# Nanobody variants against a bacterial dinitrogenase iron-molybdenum cofactor biosynthesis domain-containing protein

Target sequence: MKLAIVTEDKTTISEHLGGAPYFMVITIEGNKVVNRETREKMSHKEFAGKETHPPIDEKGRHGIGPTASERHQKIFDVIKDCDVLIAGRMGLGAYTDMKGFGLKVICTDVKDIDEAVSLYMTGKLTHREDRIC

Starting nanobody, numbered sequentially along the chain: QVQLVESGGGLVQPGGSLRLSCAASGFTLSDYVTYWVRQAPGKGPEWLSHMLPNSNEAKYTDSVKGRFTISRDNAKNTLYLQMNSLKPDDTAVYYCVAFNVRLLSGFYWGQGTQVTVSS

This is the structural model for those sequences.
Amino acid sequence: MKLAIVTEDKTTISEHLGGAPYFMVITIEGNKVVNRETREKMSHKEFAGKETHPPIDEKGRHGIGPTASERHQKIFDVIKDCDVLIAGRMGLGAYTDMKGFGLKVICTDVKDIDEAVSLYMTGKLTHREDRIC
Amino acid sequence: QVQLVESGGGLVQPGGSLRLSCAASGFTLSDYVTYWVRQAPGKGPEWLSHMLPNSNEAKYTDSVKGRFTISRDNAKNTLYLQMNSLKPDDTAVYYCVAFNVRLLSGFYWGQGTQVTVSS
Repeated sequence: MKLAIVTEDKTTISEHLGGAPYFMVITIEGNKVVNRETREKMSHKEFAGKETHPPIDEKGRHGIGPTASERHQKIFDVIKDCDVLIAGRMGLGAYTDMKGFGLKVICTDVKDIDEAVSLYMTGKLTHREDRIC
Repeated sequence: QVQLVESGGGLVQPGGSLRLSCAASGFTLSDYVTYWVRQAPGKGPEWLSHMLPNSNEAKYTDSVKGRFTISRDNAKNTLYLQMNSLKPDDTAVYYCVAFNVRLLSGFYWGQGTQVTVSS
């Protein structure tokens, strides 16, 4: 099974699903970590050529077409082989979309990736509903 | 060769104190999440406390918070557990455990040290 962990620095868990440049992908078989890799993920700048992100005062209204859903789909395409998505925080729209794509989503206040993976593997990493906004 | 060796266990009266040590060799302990875990007869493992890699931050389960203190001496490559106000329920084999995602074999366990709290 595979965990995808949102990260900006490859050592800590990011609160910024959309803005963070990396996933750390951890492959677990039984009680063993059998692989670790870093994947680059779609960032906001990858949409700049389409002008789908209007000026700062046009957020949340509704971009032409489902711009947020397109970003969430592009993010998911990087980790579609994963079972669990771990982030520090997540917006309600992203949370809903990632669950709809079939991921188990965990939002956590744990910052250290090694700690979070050890807690996950011992059944002690809990999802925090108060970290969905 | 990676190795963790616990020591400092023994027989102690209720209310007493013990200090456990865990000497690490073959790797730098401070690069790992490091745990103290105990297993009482007929029970599953209880994960008591851990320290974060490259940090003095420590966390505790409720059953030992305020009585037990985890610490690490990086110069000696050694993890410690100071146990105060010991109770008969603290009787167990105590294990040192290290974890890092860069190690593809998972958790590393020591062989354990027995702590017995009895009148």

All structures and effects described here were computed, and none was measured.

## 1. Serine in place of Tyr35, tyrosine in place of Phe99

In the starting design, our first baseline, Tyr35 of CDR1 hydrogen-bonded to the target's Ser118, while Phe99 of CDR3 lay against the target's Val33, Asp114, Val117, Ser118 and Met121. What these mutations did to predicted binding was reduce it sharply.

No reliable pose emerged. Serine was probably too short to reach Ser118, and a hydroxyl at 99 may have suited its largely hydrophobic surroundings poorly, but the effects could not be separated.

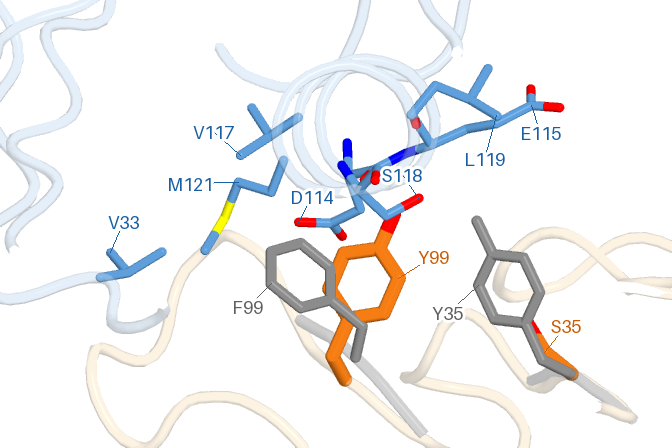
Ser35 and Tyr99 near target Val33, Val117, Ser118 and Met121, with old side chains gray, new ones orange and target residues blue. These views use one predicted model apiece and draw its polar contacts as dashes; the discussion ignores those that don't recur across predictions.

## 2. Tyrosine in place of Val101

Val101 of CDR3 sat among the target's Ile26, Arg36, Asp114 and Val117, its backbone hydrogen-bonded to Asp114. With tyrosine there, predicted binding worsened greatly.

The nanobody could not be placed with confidence. The ring was likely too large for this recess between helix and strand.

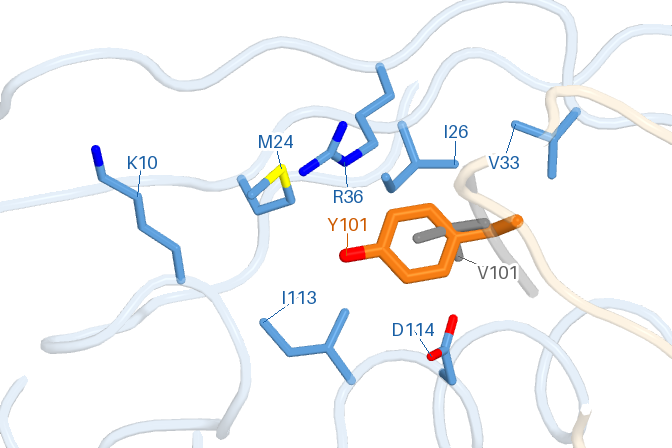
Tyrosine in place of Val101, with target Ile26, Val33, Arg36 and Asp114.

## 3. Isoleucine in place of Val33, tyrosine in place of Lys59

The nanobody's own Val33, in CDR1, rested on the target's Asp114 and Glu115, and Lys59 of CDR2 formed a salt bridge with Glu115. Relative to the baseline, this variant was predicted to bind far worse.

It had no dependable pose. Losing the charge pair was a plausible cause, though isoleucine might also have crowded the helix.

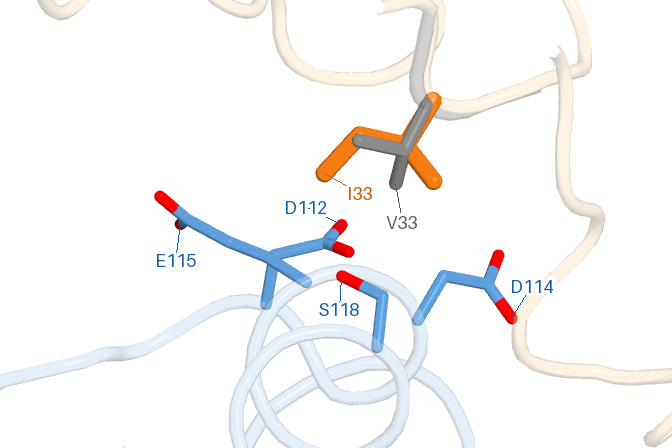
Isoleucine in place of nanobody Val33, with target Asp114 and Glu115.

## 4. Glutamate in place of Tyr35

This time Tyr35, which both packed against and hydrogen-bonded to the target's Ser118, changed alone. The direction of predicted binding was steeply downward.

No convincing complex formed in the model. Glutamate removed the ring and brought negative charge toward an already acidic helix, and either could have hurt.

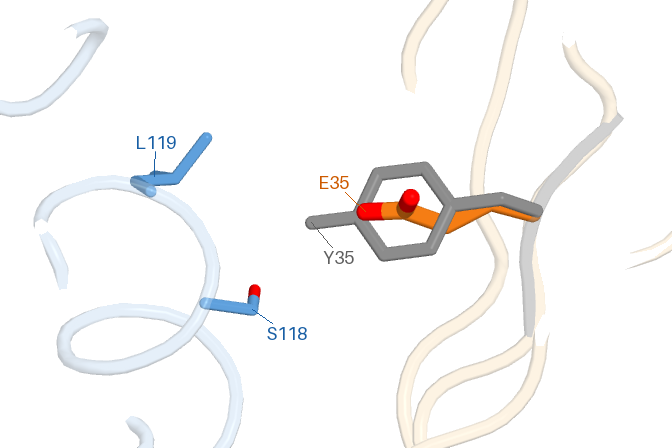
Glutamate in place of Tyr35, with target Ser118 and Leu119.

## 5. Glycine in place of Ser105

Ser105 of CDR3 only grazed Lys32 and Val33 on a target strand. Introducing glycine gave an improvement in predicted binding.

Gly105 made a backbone-to-backbone hydrogen bond with the target's Val33. Without a side chain, the loop could presumably turn or approach closely enough to pair with the strand. This variant became the baseline.

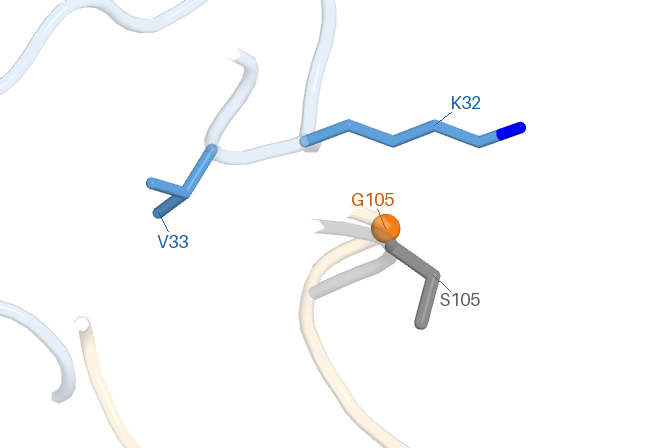
Glycine in place of Ser105, with target Lys32 and Val33.

## 6. Glutamate in place of Asp31

Asp31 of CDR1 made only marginal contact with the target's Asp114. What the longer acid did to predicted binding was essentially nothing.

Glu31 found no steady partner, suggesting a peripheral position. The baseline kept its aspartate.

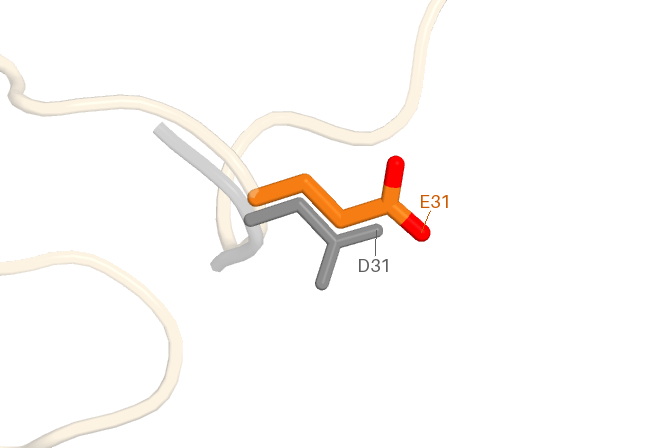
Glutamate in place of Asp31, with no target residue near enough to draw.

## 7. Aspartate in place of Val101, methionine in place of Leu104

In the baseline, Val101 touched the target's Ile26, Asp114 and Val117, and Leu104, further along CDR3, leaned on the target's Val34. With both mutations, predicted binding suffered badly.

The pose became uncertain. A carboxylate beside Asp114 and hydrophobic side chains was the likelier culprit, although methionine was never tested alone.

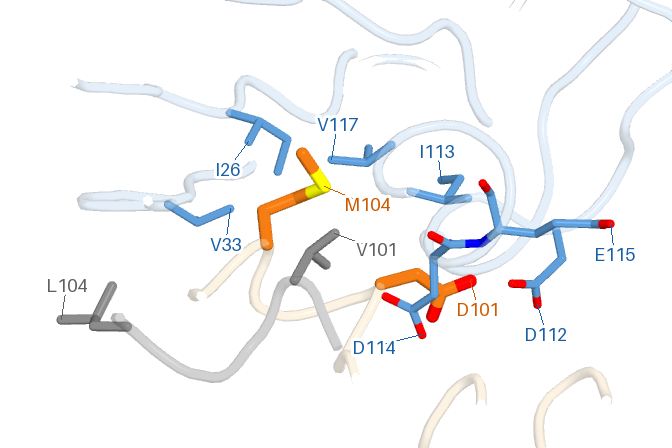
Asp101 and Met104, with target Ile26, Val33, Asp114 and Val117.

## 8. Serine in place of Asp31, valine in place of Phe107

Asp31 brushed the target's Asp114, whereas Phe107 of CDR3 covered Ser118, Met121 and Thr122 on the target helix. This variant was expected to bind much more weakly than the baseline.

No trustworthy pose was found. Since position 31 looked peripheral, suspicion fell on valine, which could hardly span the same surface as the ring.

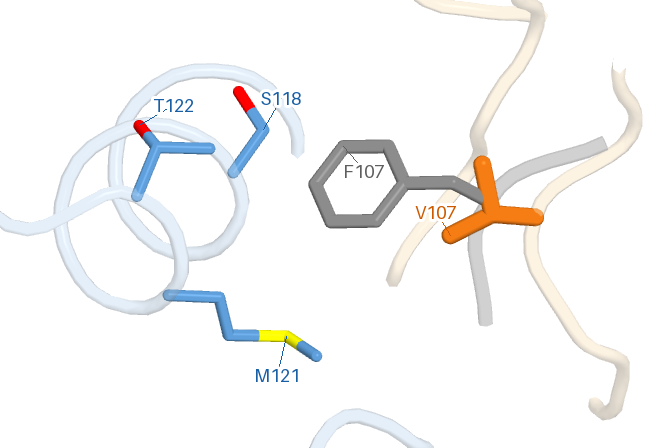
Valine in place of Phe107, with target Ser118, Met121 and Thr122.

## 9. Serine in place of Asn100, threonine in place of Val101

Asn100 of CDR3 scarcely reached the target's Asp114, while Val101 packed against Ile26, Asp114 and Val117. Predicted binding moved strongly upward.

Ser100 hydrogen-bonded to Asp114. Thr101 kept valine's packing and backbone bond, and added hydrogen bonds to the target's Arg36 and Asp114. Threonine has nearly valine's shape, so it probably satisfied those charged neighbors without disturbing the fit. The gain belonged to the pair, and both joined Gly105 in the baseline.

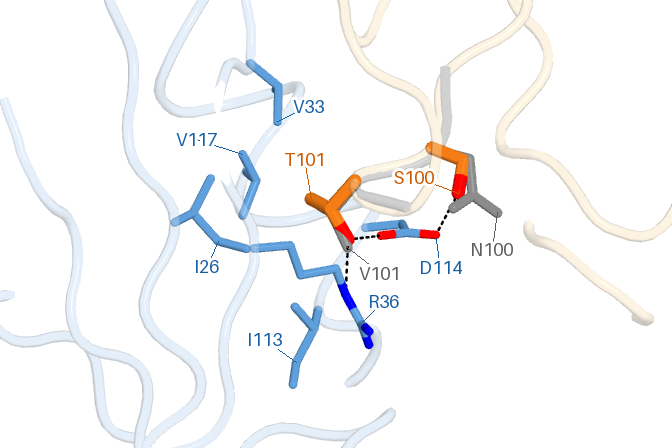
Ser100 and Thr101, with target Ile26, Arg36, Asp114 and Val117.

## 10. Threonine in place of Tyr35, leucine in place of Ser100

Tyr35 and Ser100 hydrogen-bonded to the target's Ser118 and Asp114, respectively. Introducing these mutations brought a large decline in predicted binding.

Neither new residue held a steady contact. The nanobody's Leu104 picked up the target's Asn35, but Phe99 lost Asp114, and Thr101 lost both Ile26 and its backbone bond to Asp114. Removing the two polar anchors seemed to have shifted CDR3.

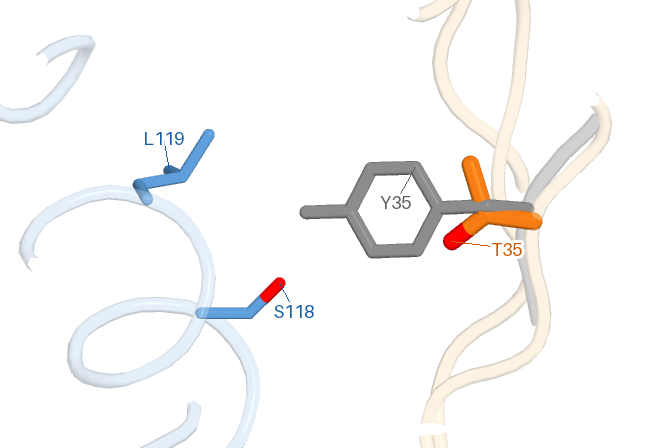
Threonine in place of Tyr35, with target Ser118 and Leu119.

## 11. Tyrosine in place of Phe107

Phe107 lay against the target's Ser118 and Met121. What the added hydroxyl did to predicted binding was lower it drastically.

Tyr107 only skimmed those residues and Thr122. Perhaps the hydroxyl could not be accommodated and displaced the ring, so being aromatic was not enough.

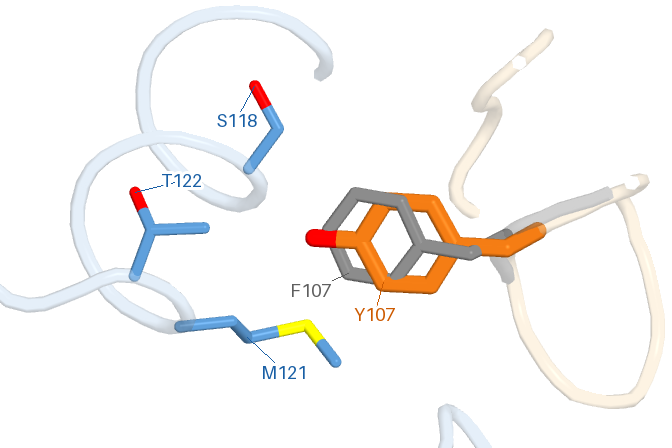
Tyrosine in place of Phe107, with target Ser118, Met121 and Thr122.

## 12. Lysine in place of Ser100

Ser100 hydrogen-bonded to the target's Asp114. With lysine there, predicted binding worsened.

Despite its complementary charge, Lys100 made little contact with Asp114 and no salt bridge. A short hydrogen-bond donor apparently suited the geometry better than a long, flexible one.

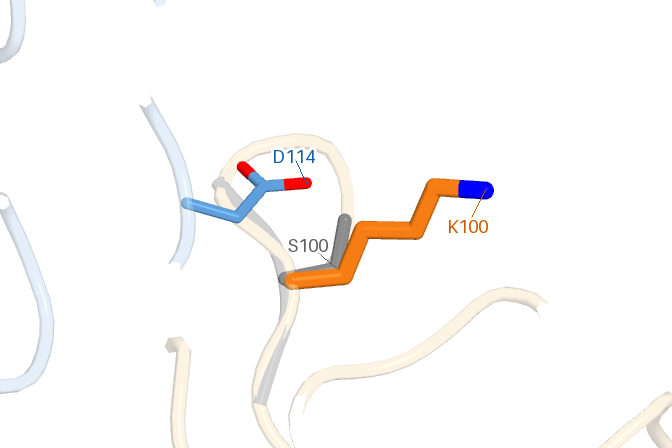
Lysine in place of Ser100, with target Asp114.

## 13. Phenylalanine in place of Leu52, serine in place of Gly105

Leu52 of CDR2 rested on the target's Glu115, and Gly105 paired with the backbone of the target's Val33. Relative to the baseline, the variant was predicted to bind far worse.

Phe52 still touched Glu115, but Ser105 lost the backbone pairing. Undoing the earlier glycine gain probably explained part of the fall; the contacts did not show whether the larger ring added to it.

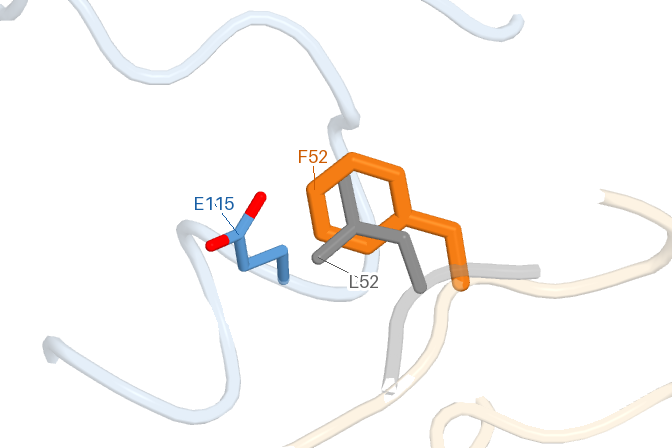
Phenylalanine in place of Leu52, with target Glu115.

## 14. Asparagine in place of Thr101

Thr101 packed against the target's Ile26, Asp114 and Val117 and hydrogen-bonded to Arg36 and Asp114. Predicted binding went sharply downward.

Asn101 retained Ile26 and the hydrogen bonds to Asp114, but lost the other packing and the Arg36 bond. The nanobody's Arg102 also slipped off Arg36. The site therefore seemed to need the compact, branched shape shared by threonine and valine, beyond mere polarity.

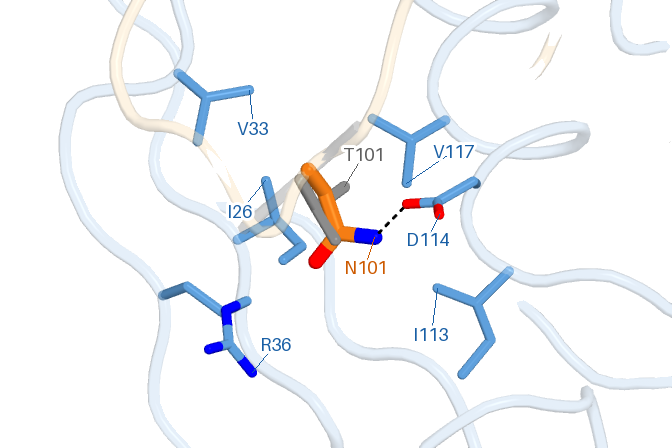
Asparagine in place of Thr101, with target Ile26, Arg36, Asp114 and Val117.

## 15. Glycine in place of Ser100, serine in place of Gly105

Ser100 bonded to the target's Asp114, and Gly105 to the backbone of the target's Val33. Exchanging the two residues produced a decline in predicted binding.

Gly100 hardly met Asp114, and Thr101 lost its backbone bond to that residue. Ser105 did hydrogen-bond to Val33's backbone, though no longer through its own main chain. Either mutation could have loosened the loop.

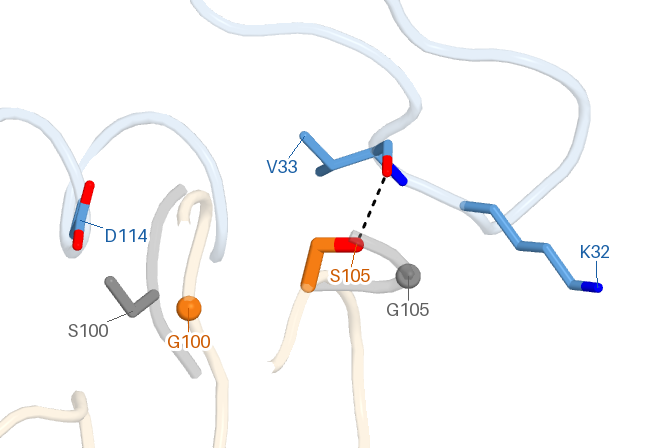
Gly100 and Ser105, with target Lys32, Val33 and Asp114.

## 16. Tryptophan in place of Arg102, phenylalanine in place of Gly106

Within CDR3, Arg102 formed a salt bridge with the target's Asp114 while lying against the like-charged Arg36, and Gly106 just grazed the target's Val33. What the two aromatics did to predicted binding was reduce it.

Trp102 packed on Arg36, Phe106 reached the target's Lys32, and the nanobody's Leu52 gained Asp112. However, the salt bridge vanished and Phe99 lost Asp114. Extra packing and relief of repulsion apparently did not repay those losses.

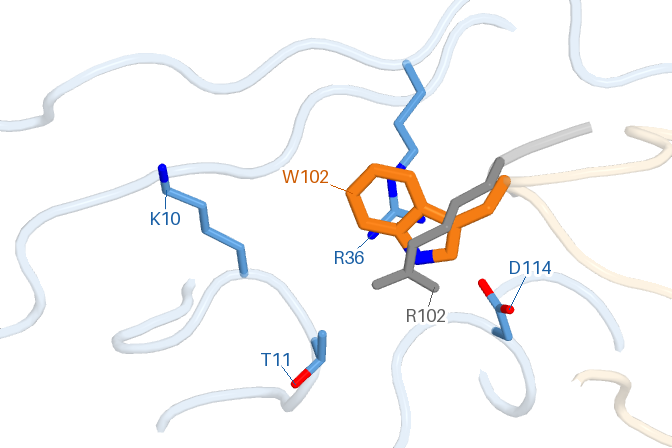
Tryptophan in place of Arg102, with target Arg36 and Asp114.

## 17. Leucine in place of Phe99

Phe99 spanned the target's Val33 and the helix residues Asp114, Val117, Ser118 and Met121. With leucine there, predicted binding dropped severely.

No well-defined pose remained. Leucine preserved hydrophobicity but probably could not fill the space taken by the broad, flat ring.

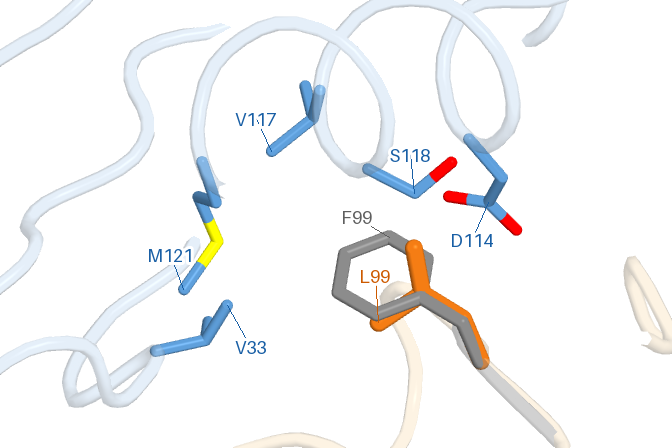
Leucine in place of Phe99, with target Val33, Val117, Ser118 and Met121.

## What this target wants from a binder

The best design was variant 9, carrying Ser100, Thr101 and Gly105. It had a confidently modelled interface and was predicted to bind far better than the start.

Final sequence: QVQLVESGGGLVQPGGSLRLSCAASGFTLSDYVTYWVRQAPGKGPEWLSHMLPNSNEAKYTDSVKGRFTISRDNAKNTLYLQMNSLKPDDTAVYYCVAFSTRLLGGFYWGQGTQVTVSS

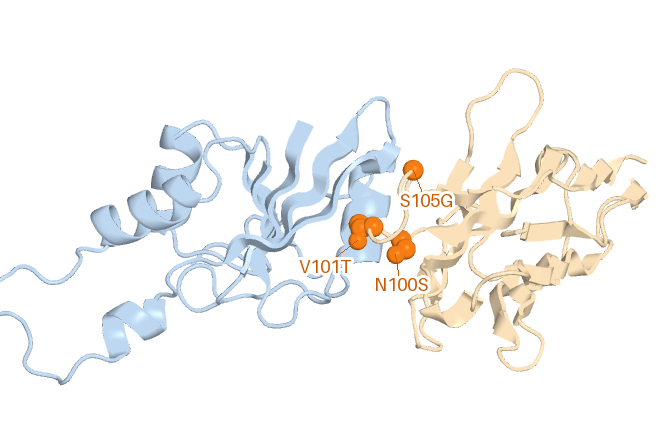
The final complex, with the target pale blue, the nanobody pale orange and the mutated side chains as orange spheres.

The predictions favored a close fit to the target helix from Asp114 to Thr122 and its neighboring strands. Around the target's Asp114, they preferred a small hydroxyl at nanobody position 100, a compact, branched threonine at 101 and probably arginine at 102. Glycine at 105 allowed backbone pairing with the target's Val33.

They also favored keeping phenylalanine at nanobody positions 99 and 107, against Met121 and its neighbors, and tyrosine at 35, reaching Ser118. The nanobody's His50 and Lys59 supplied polar partners for Glu115, and framework Trp47 covered Thr122 and Lys124, though none of these was tested alone.

The changes to avoid, by these predictions, were shrinking or hydroxylating either phenylalanine, replacing Tyr35 with a small or acidic residue, and putting long side chains at 100 or bulky, acidic or amide ones at 101.